Student: A tryptophan stands out on a strand of this target, the cytoplasmic STAS component of an ABC transporter that maintains outer-membrane lipid asymmetry. The binder is a nanobody, numbered sequentially.

Target: MSESLSWMQTGDTLALSGELDQDVLLPLWEMREEAVKGITCIDLSRVSRVDTGGLALLLHLIDLAKKQGNNVTLQG

Starting nanobody: QVQLVESGGGLVQAGDSLRLSCAASGRTSGLLRMAWFRQAPGKEREFVAAINTIDGSTYYADSVRGRFTISKDNAKNTVNLRMNSLKSEDTAIYYCAAANHNLESVLYKVKGYHYWGQGTQVTVSS

Predicted structure:
Amino acid sequence: MSESLSWMQTGDTLALSGELDQDVLLPLWEMREEAVKGITCIDLSRVSRVDTGGLALLLHLIDLAKKQGNNVTLQG
Amino acid sequence: QVQLVESGGGLVQAGDSLRLSCAASGRTSGLLRMAWFRQAPGKEREFVAAINTIDGSTYYADSVRGRFTISKDNAKNTVNLRMNSLKSEDTAIYYCAAANHNLESVLYKVKGYHYWGQGTQVTVSS
């Protein structure tokens, strides 16, 4: 059973926690535009596992932030 | 993944108080926000109150501010809504909701919540 995925904005950083896998990513996918609004950094230091679905989501979040006018760096 | 169960609804008189509880079970470690919404007959579900589980910040709809208090019992994964000075306008089904994020841009919106309880009826007679 995959750990839940959670996310929080602090300043311009989006911090993800838990597992980034296809079994738990749907809530973040549904909120993706809100999650990356104003973000220049995605912090992965509390992410314990990433599968191919999670990686695809991450790439999409970076692209979506860029379309909103923000370059995003990854940390952790 | 997360189950939410409301309790505490009932029939009361205007001016009375009532306490709702919402118990969360399942994959609750990722829950960062819990909230109450309500739906009166023929109306859309509307925001009542929310609490951020990390810093304890609370948020209220204007129609309930000063009368309702949301609180969380971290040890039991329960959220309570204490409703004082009830009015007939408060009659509705009250739903517990939860989310894995702290995003304020969707705090007041149904779309900001992914887990919902079955609802508990509150009826306030004059």

Tutor: That is target W7, on the strand running from S6 to Q9. The site also includes helical residues from L26 to A35. Every structure here, and every gain, loss or tie, is computed rather than measured.

Student: Does the nanobody's L32I/S105N variant retain, exceed or fall short of the starting binding?

Tutor: It is predicted to exceed it and becomes the working design. In CDR3, N105 reaches further than serine, packing against target E34 and hydrogen bonding to its backbone, which may explain the gain. In CDR1, I32 keeps leucine's contacts with target S6 and M8. Binder H101 loses target M31.

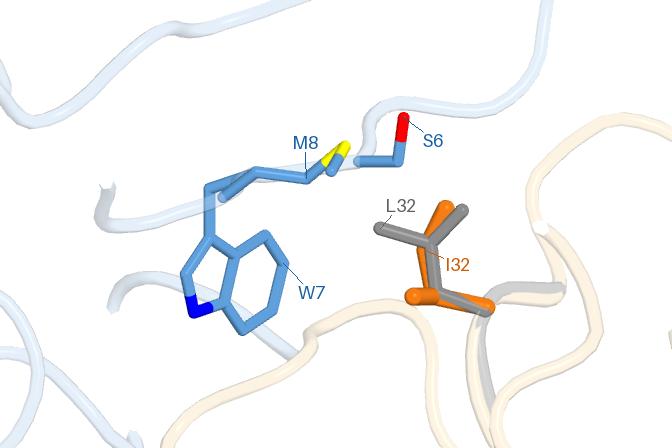
L32I beside target S6, W7 and M8, with the old side chain gray, the new one orange and target residues blue. These views use one predicted model apiece and draw its polar contacts as dashes; the description keeps to bonds found in a majority of the models.

Student: Could S29F/L103M/G112I boost binding?

Tutor: No, predicted binding drops sharply, with no reliable pose. In the working design, L103 rests against target W7, E34 and A35, while S29 and G112 graze target S4 and M31. Larger side chains may crowd these spots.

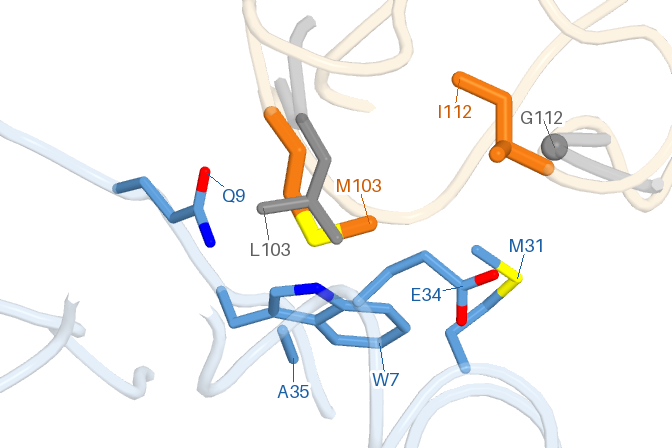
L103M and G112I near target W7, M31, E34 and A35.

Student: Does G30R/L103V/G112S give better affinity?

Tutor: No, predicted affinity is far poorer, and the placement is uncertain. Valine may be too short to span target W7 and the helix as leucine does, but both glycines also gain side chains, so the cause is unclear.

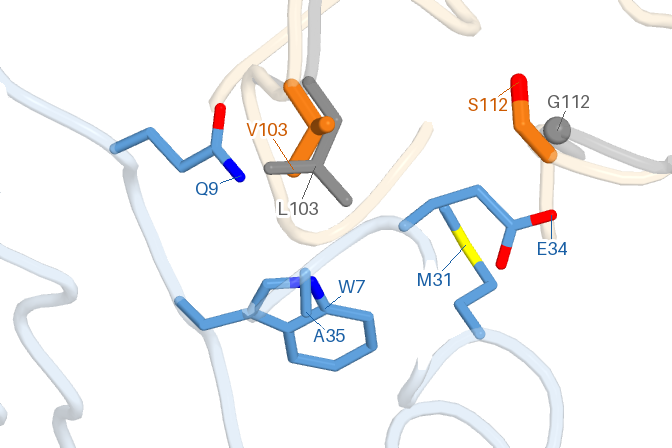
L103V and G112S near target W7, M31, E34 and A35.

Student: Does G30Q/N102W disrupt association?

Tutor: Yes, severely in the prediction, which settles on no dependable complex. Binder N102 lies against target M8 and hydrogen bonds to the Q9 backbone, an arrangement a bulky indole may be unable to copy.

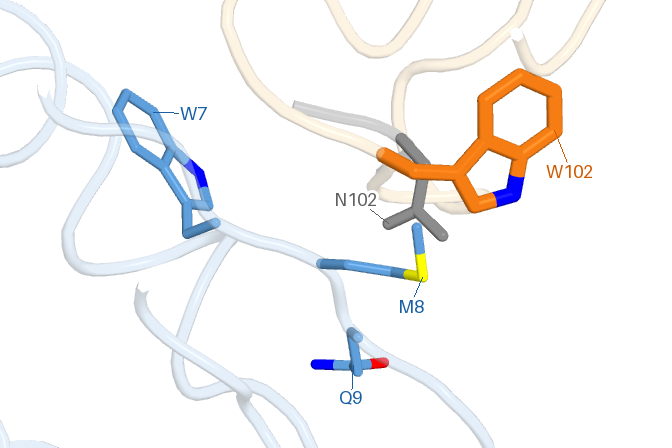
N102W beside target W7, M8 and Q9.

Student: Would G112K/Y115M strengthen the grip?

Tutor: No, the modelled grip is much weaker and the pose unreliable. The original residues only brush target M31 and P27, so the loop's shape may depend on them more than the interface does.

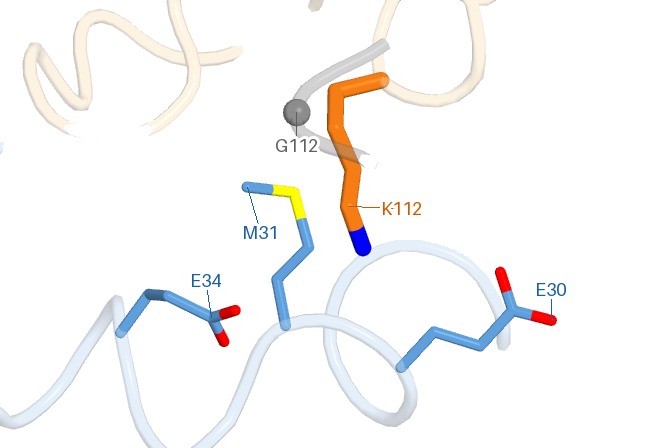
G112K near target E30, M31 and E34.

Student: How does G30S/I32L compare with the working design?

Tutor: It is predicted to fall short. S30 gains contact with target S4, L32 still meets target S6 and M8, and H101 regains target M31. These contacts don't explain the loss.

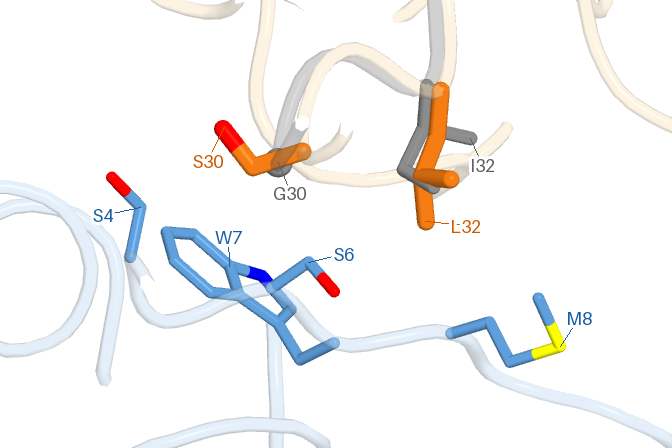
I32L and G30S beside target S4, S6, W7 and M8.

Student: Could G30N/N100Q/H114W boost binding?

Tutor: Yes, it is expected to, and this becomes the working design. N30 meets target S4 and hydrogen bonds to the L5 backbone, a bond position 100 gives up. Q100 keeps its backbone pairing with target W7 and reaches P27. W114 trades histidine's contact with target W7 for L26 and E30, keeping P27. Its broad ring plausibly suits that helical surface, though no substitution earns sole credit.

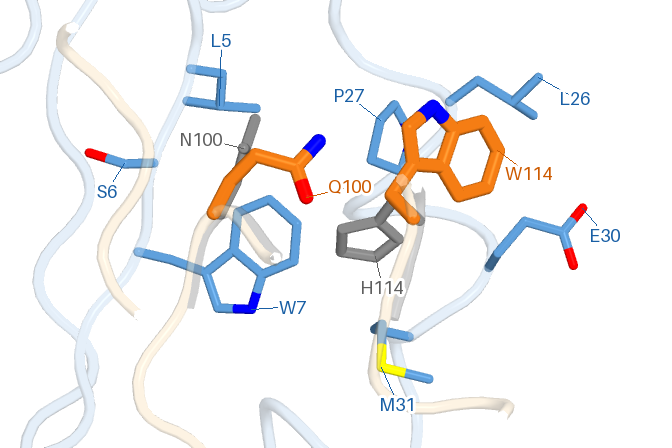
N100Q and H114W among target L5, W7, L26, P27 and E30.

Student: Does M34V/N52D/N102D/E104P give better affinity?

Tutor: Yes, predicted affinity improves, and all four carry forward. P104 touches target Q9, where glutamate had no steady contact, and may stiffen CDR3. D102 keeps asparagine's contacts, while binder V34 and D52 make no lasting ones. N105 stops packing against target E34 but keeps its hydrogen bond.

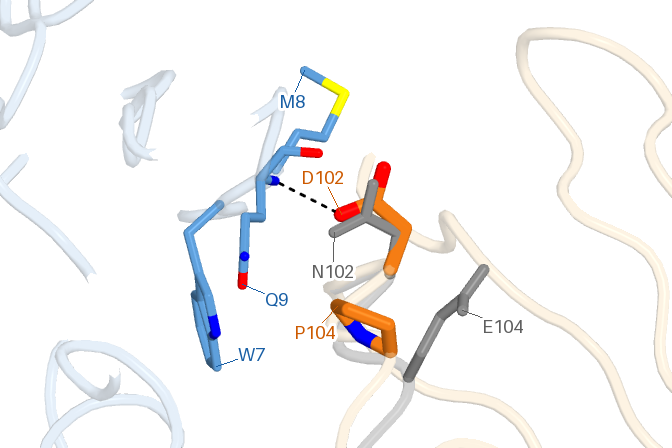
N102D and E104P beside target W7, M8 and Q9.

Student: Does I32F/V106A disrupt association?

Tutor: Yes, the predicted loss is large. Valine covers target M31 and E34, whereas alanine hardly reaches M31, probably leaving a gap. F32 still meets target S6 and M8, but binder N30 loses its packing against target S4.

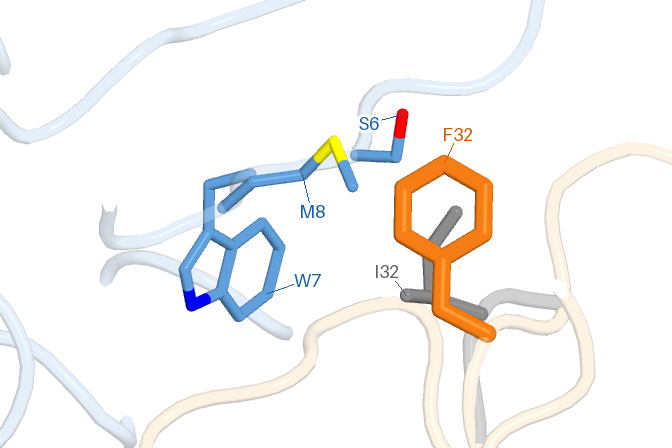
I32F beside target S6, W7 and M8.

Student: Would Q100R/D102H/N105W/K111R strengthen the grip?

Tutor: No, the computed grip weakens greatly, with no trustworthy pose. Larger residues replace three that hydrogen bond to the target backbone, plus the lysine forming a salt bridge with target E34. Those interactions probably need precise spacing.

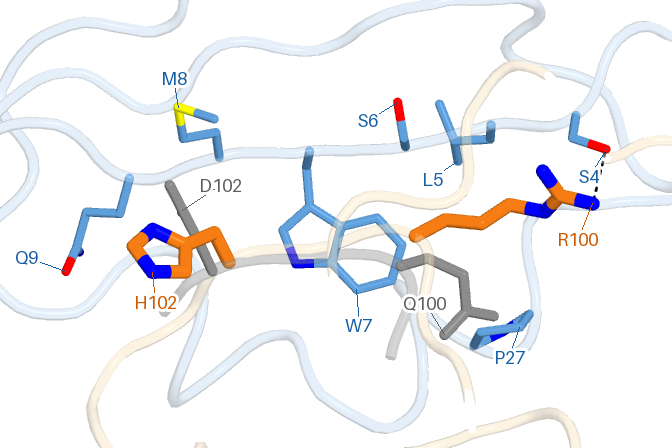
Q100R and D102H along target S4 to Q9 and near P27.

Student: Does N30W/H101Y retain, exceed or fall short of the working design's binding?

Tutor: It falls far short in the prediction. W30 touches target S4, L5 and G18 but loses the L5 hydrogen bond. Y101 adds target M31 to its W7 contact, and D102 swaps its original Q9 bond for backbone pairing with target W7 and Q9. The extra bulk may shift the loops unfavorably.

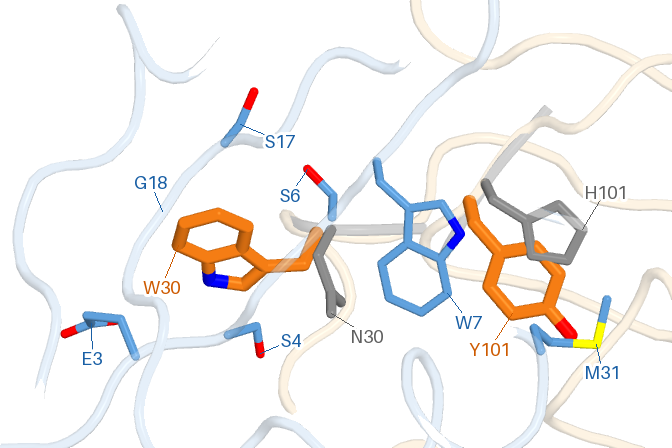
N30W and H101Y near target S4, W7, G18 and M31.

Student: Could N105Y/K111H boost binding?

Tutor: No, expected binding is much lower. Target E34 loses both its backbone hydrogen bond and its salt bridge, as Y105 lies against target K37 and H111 against M31. Histidine, shorter and mostly neutral, is likely a poor stand-in for lysine. Binder N30 also loses its bond to target L5.

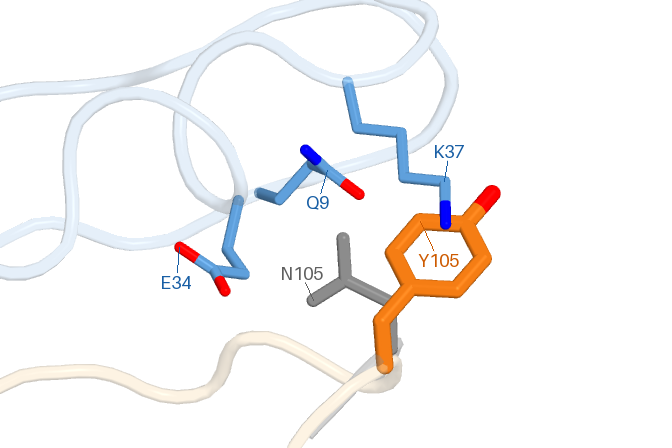
N105Y near target Q9, E34 and K37.

Student: Does S29G/D102S/P104L/N105R give better affinity?

Tutor: No, modelled affinity is far poorer. R105 replaces the backbone bond with a salt bridge to target E34, but sits near positive K37, which may offset it. S102 pairs with the target W7 backbone, giving up M8 and Q9, and L104 loses Q9 too. Position 29 makes no steady contact either way.

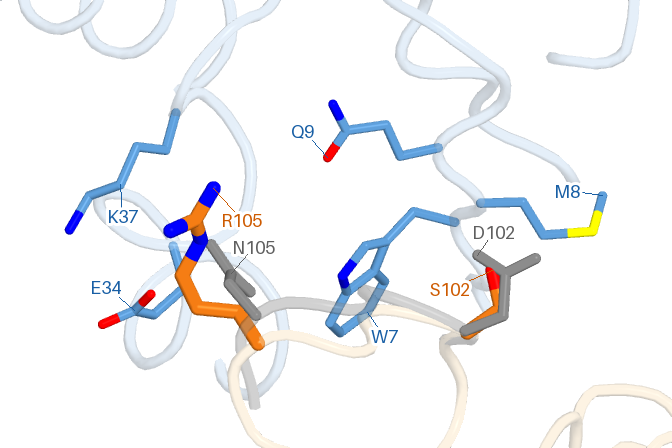
N105R and D102S near target W7, M8, Q9, E34 and K37.

Student: Does N30G/D102N/W114Y disrupt association?

Tutor: Yes, association is predicted to weaken. Glycine loses the bond to target L5, and tyrosine keeps target P27 and E30 but misses L26. N102 preserves aspartate's contacts, so the other two substitutions are likelier causes.

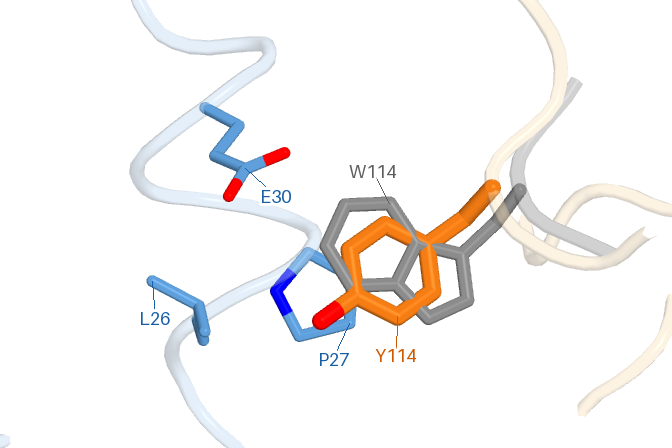
W114Y beside target L26, P27 and E30.

Student: Would P104V/N105E/G112A/W114Y strengthen the grip?

Tutor: No, the predicted grip is much weaker. V104 loses target Q9, and E105 loses the bond to target E34, whose charge may repel it. Y114 now misses target E30. A112 skims target M31 as glycine does, but binder V106 loses that contact.

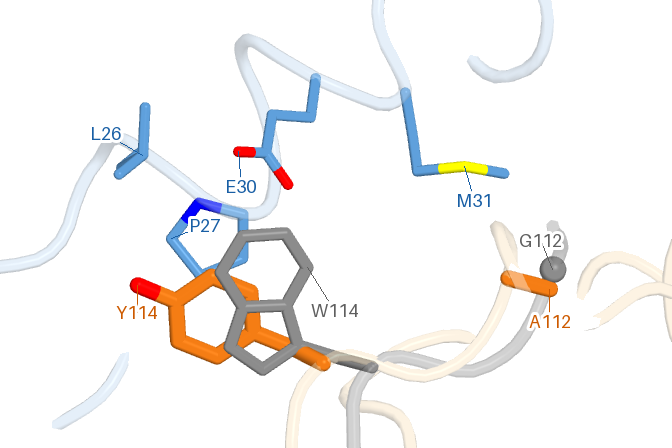
W114Y and G112A near target L26, P27, E30 and M31.

Student: Where does I32P/Q100T/L103F/G112D stand against the working design?

Tutor: Far below it in predicted binding, with no credible pose. Proline may distort CDR1, threonine shortens the residue reaching target P27, and phenylalanine may crowd target W7. Their effects cannot be separated from that of D112.

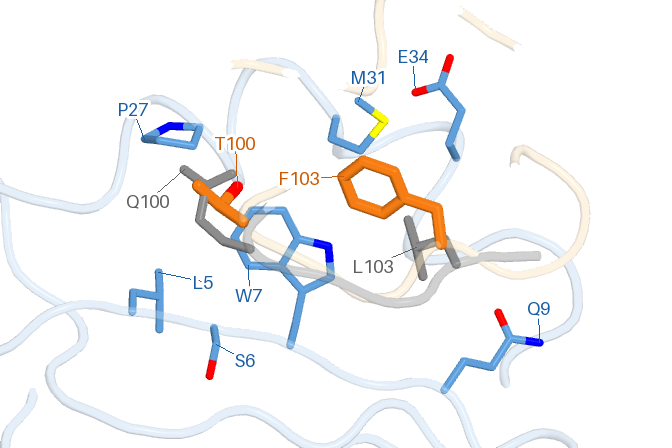
L103F and Q100T near target W7, P27 and E34, with the variant laid onto the earlier design's pose.

Student: Could R27F/I32V/D102E boost binding?

Tutor: No, computed binding falls steeply. F27 touches target S4 but cannot make arginine's hydrogen bond to the S2 backbone. The smaller V32 loses target M8 and just grazes S6. E102 pairs with the target W7 backbone and leaves M8 and Q9, suggesting that length matters even at equal charge.

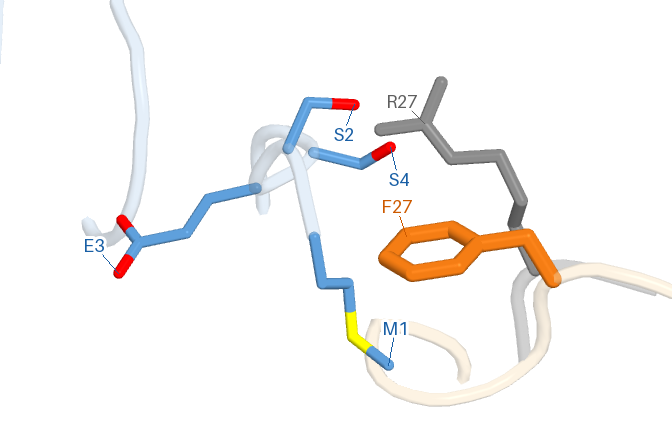
R27F beside target M1, S2, E3 and S4.

Student: Which design is best overall?

Tutor: The one carrying G30N/L32I/M34V/N52D/N100Q/N102D/E104P/S105N/H114W. It has a confidently modelled interface and is predicted to bind far better than the start.

Final nanobody: QVQLVESGGGLVQAGDSLRLSCAASGRTSNLIRVAWFRQAPGKEREFVAAIDTIDGSTYYADSVRGRFTISKDNAKNTVNLRMNSLKSEDTAIYYCAAAQHDLPNVLYKVKGYWYWGQGTQVTVSS

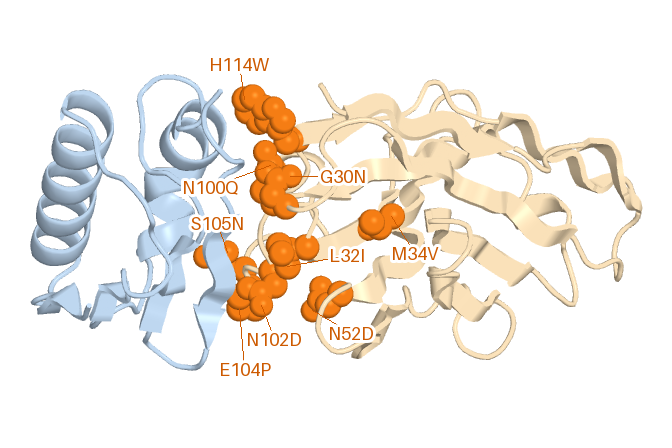
The whole final complex, with the target pale blue, the binder pale orange and side chains that differ from the start as orange spheres.

Student: What does this target want from a binder?

Tutor: The predictions favor polar side chains that reach its exposed backbone: binder R27 to target S2, N30 to L5, aspartate or asparagine at 102 to Q9, and N105 to E34. Binder Q100 pairs with the backbone of target W7, while H101 and L103 rest against that tryptophan.

They also favor well-sized nonpolar residues: binder I32 on target S6 and M8, P104 on Q9, V106 on M31 and E34, and W114 across L26, P27 and E30. Binder K111 supplies the positive charge for target E34.

Because substitutions come in groups, individual preferences remain inferences. Still, the predictions discourage replacing binder L103 or G112, shrinking V106, putting large aromatics at 30, 32, 102 or 105, and trading hydrogen bonds to the target backbone for extra bulk.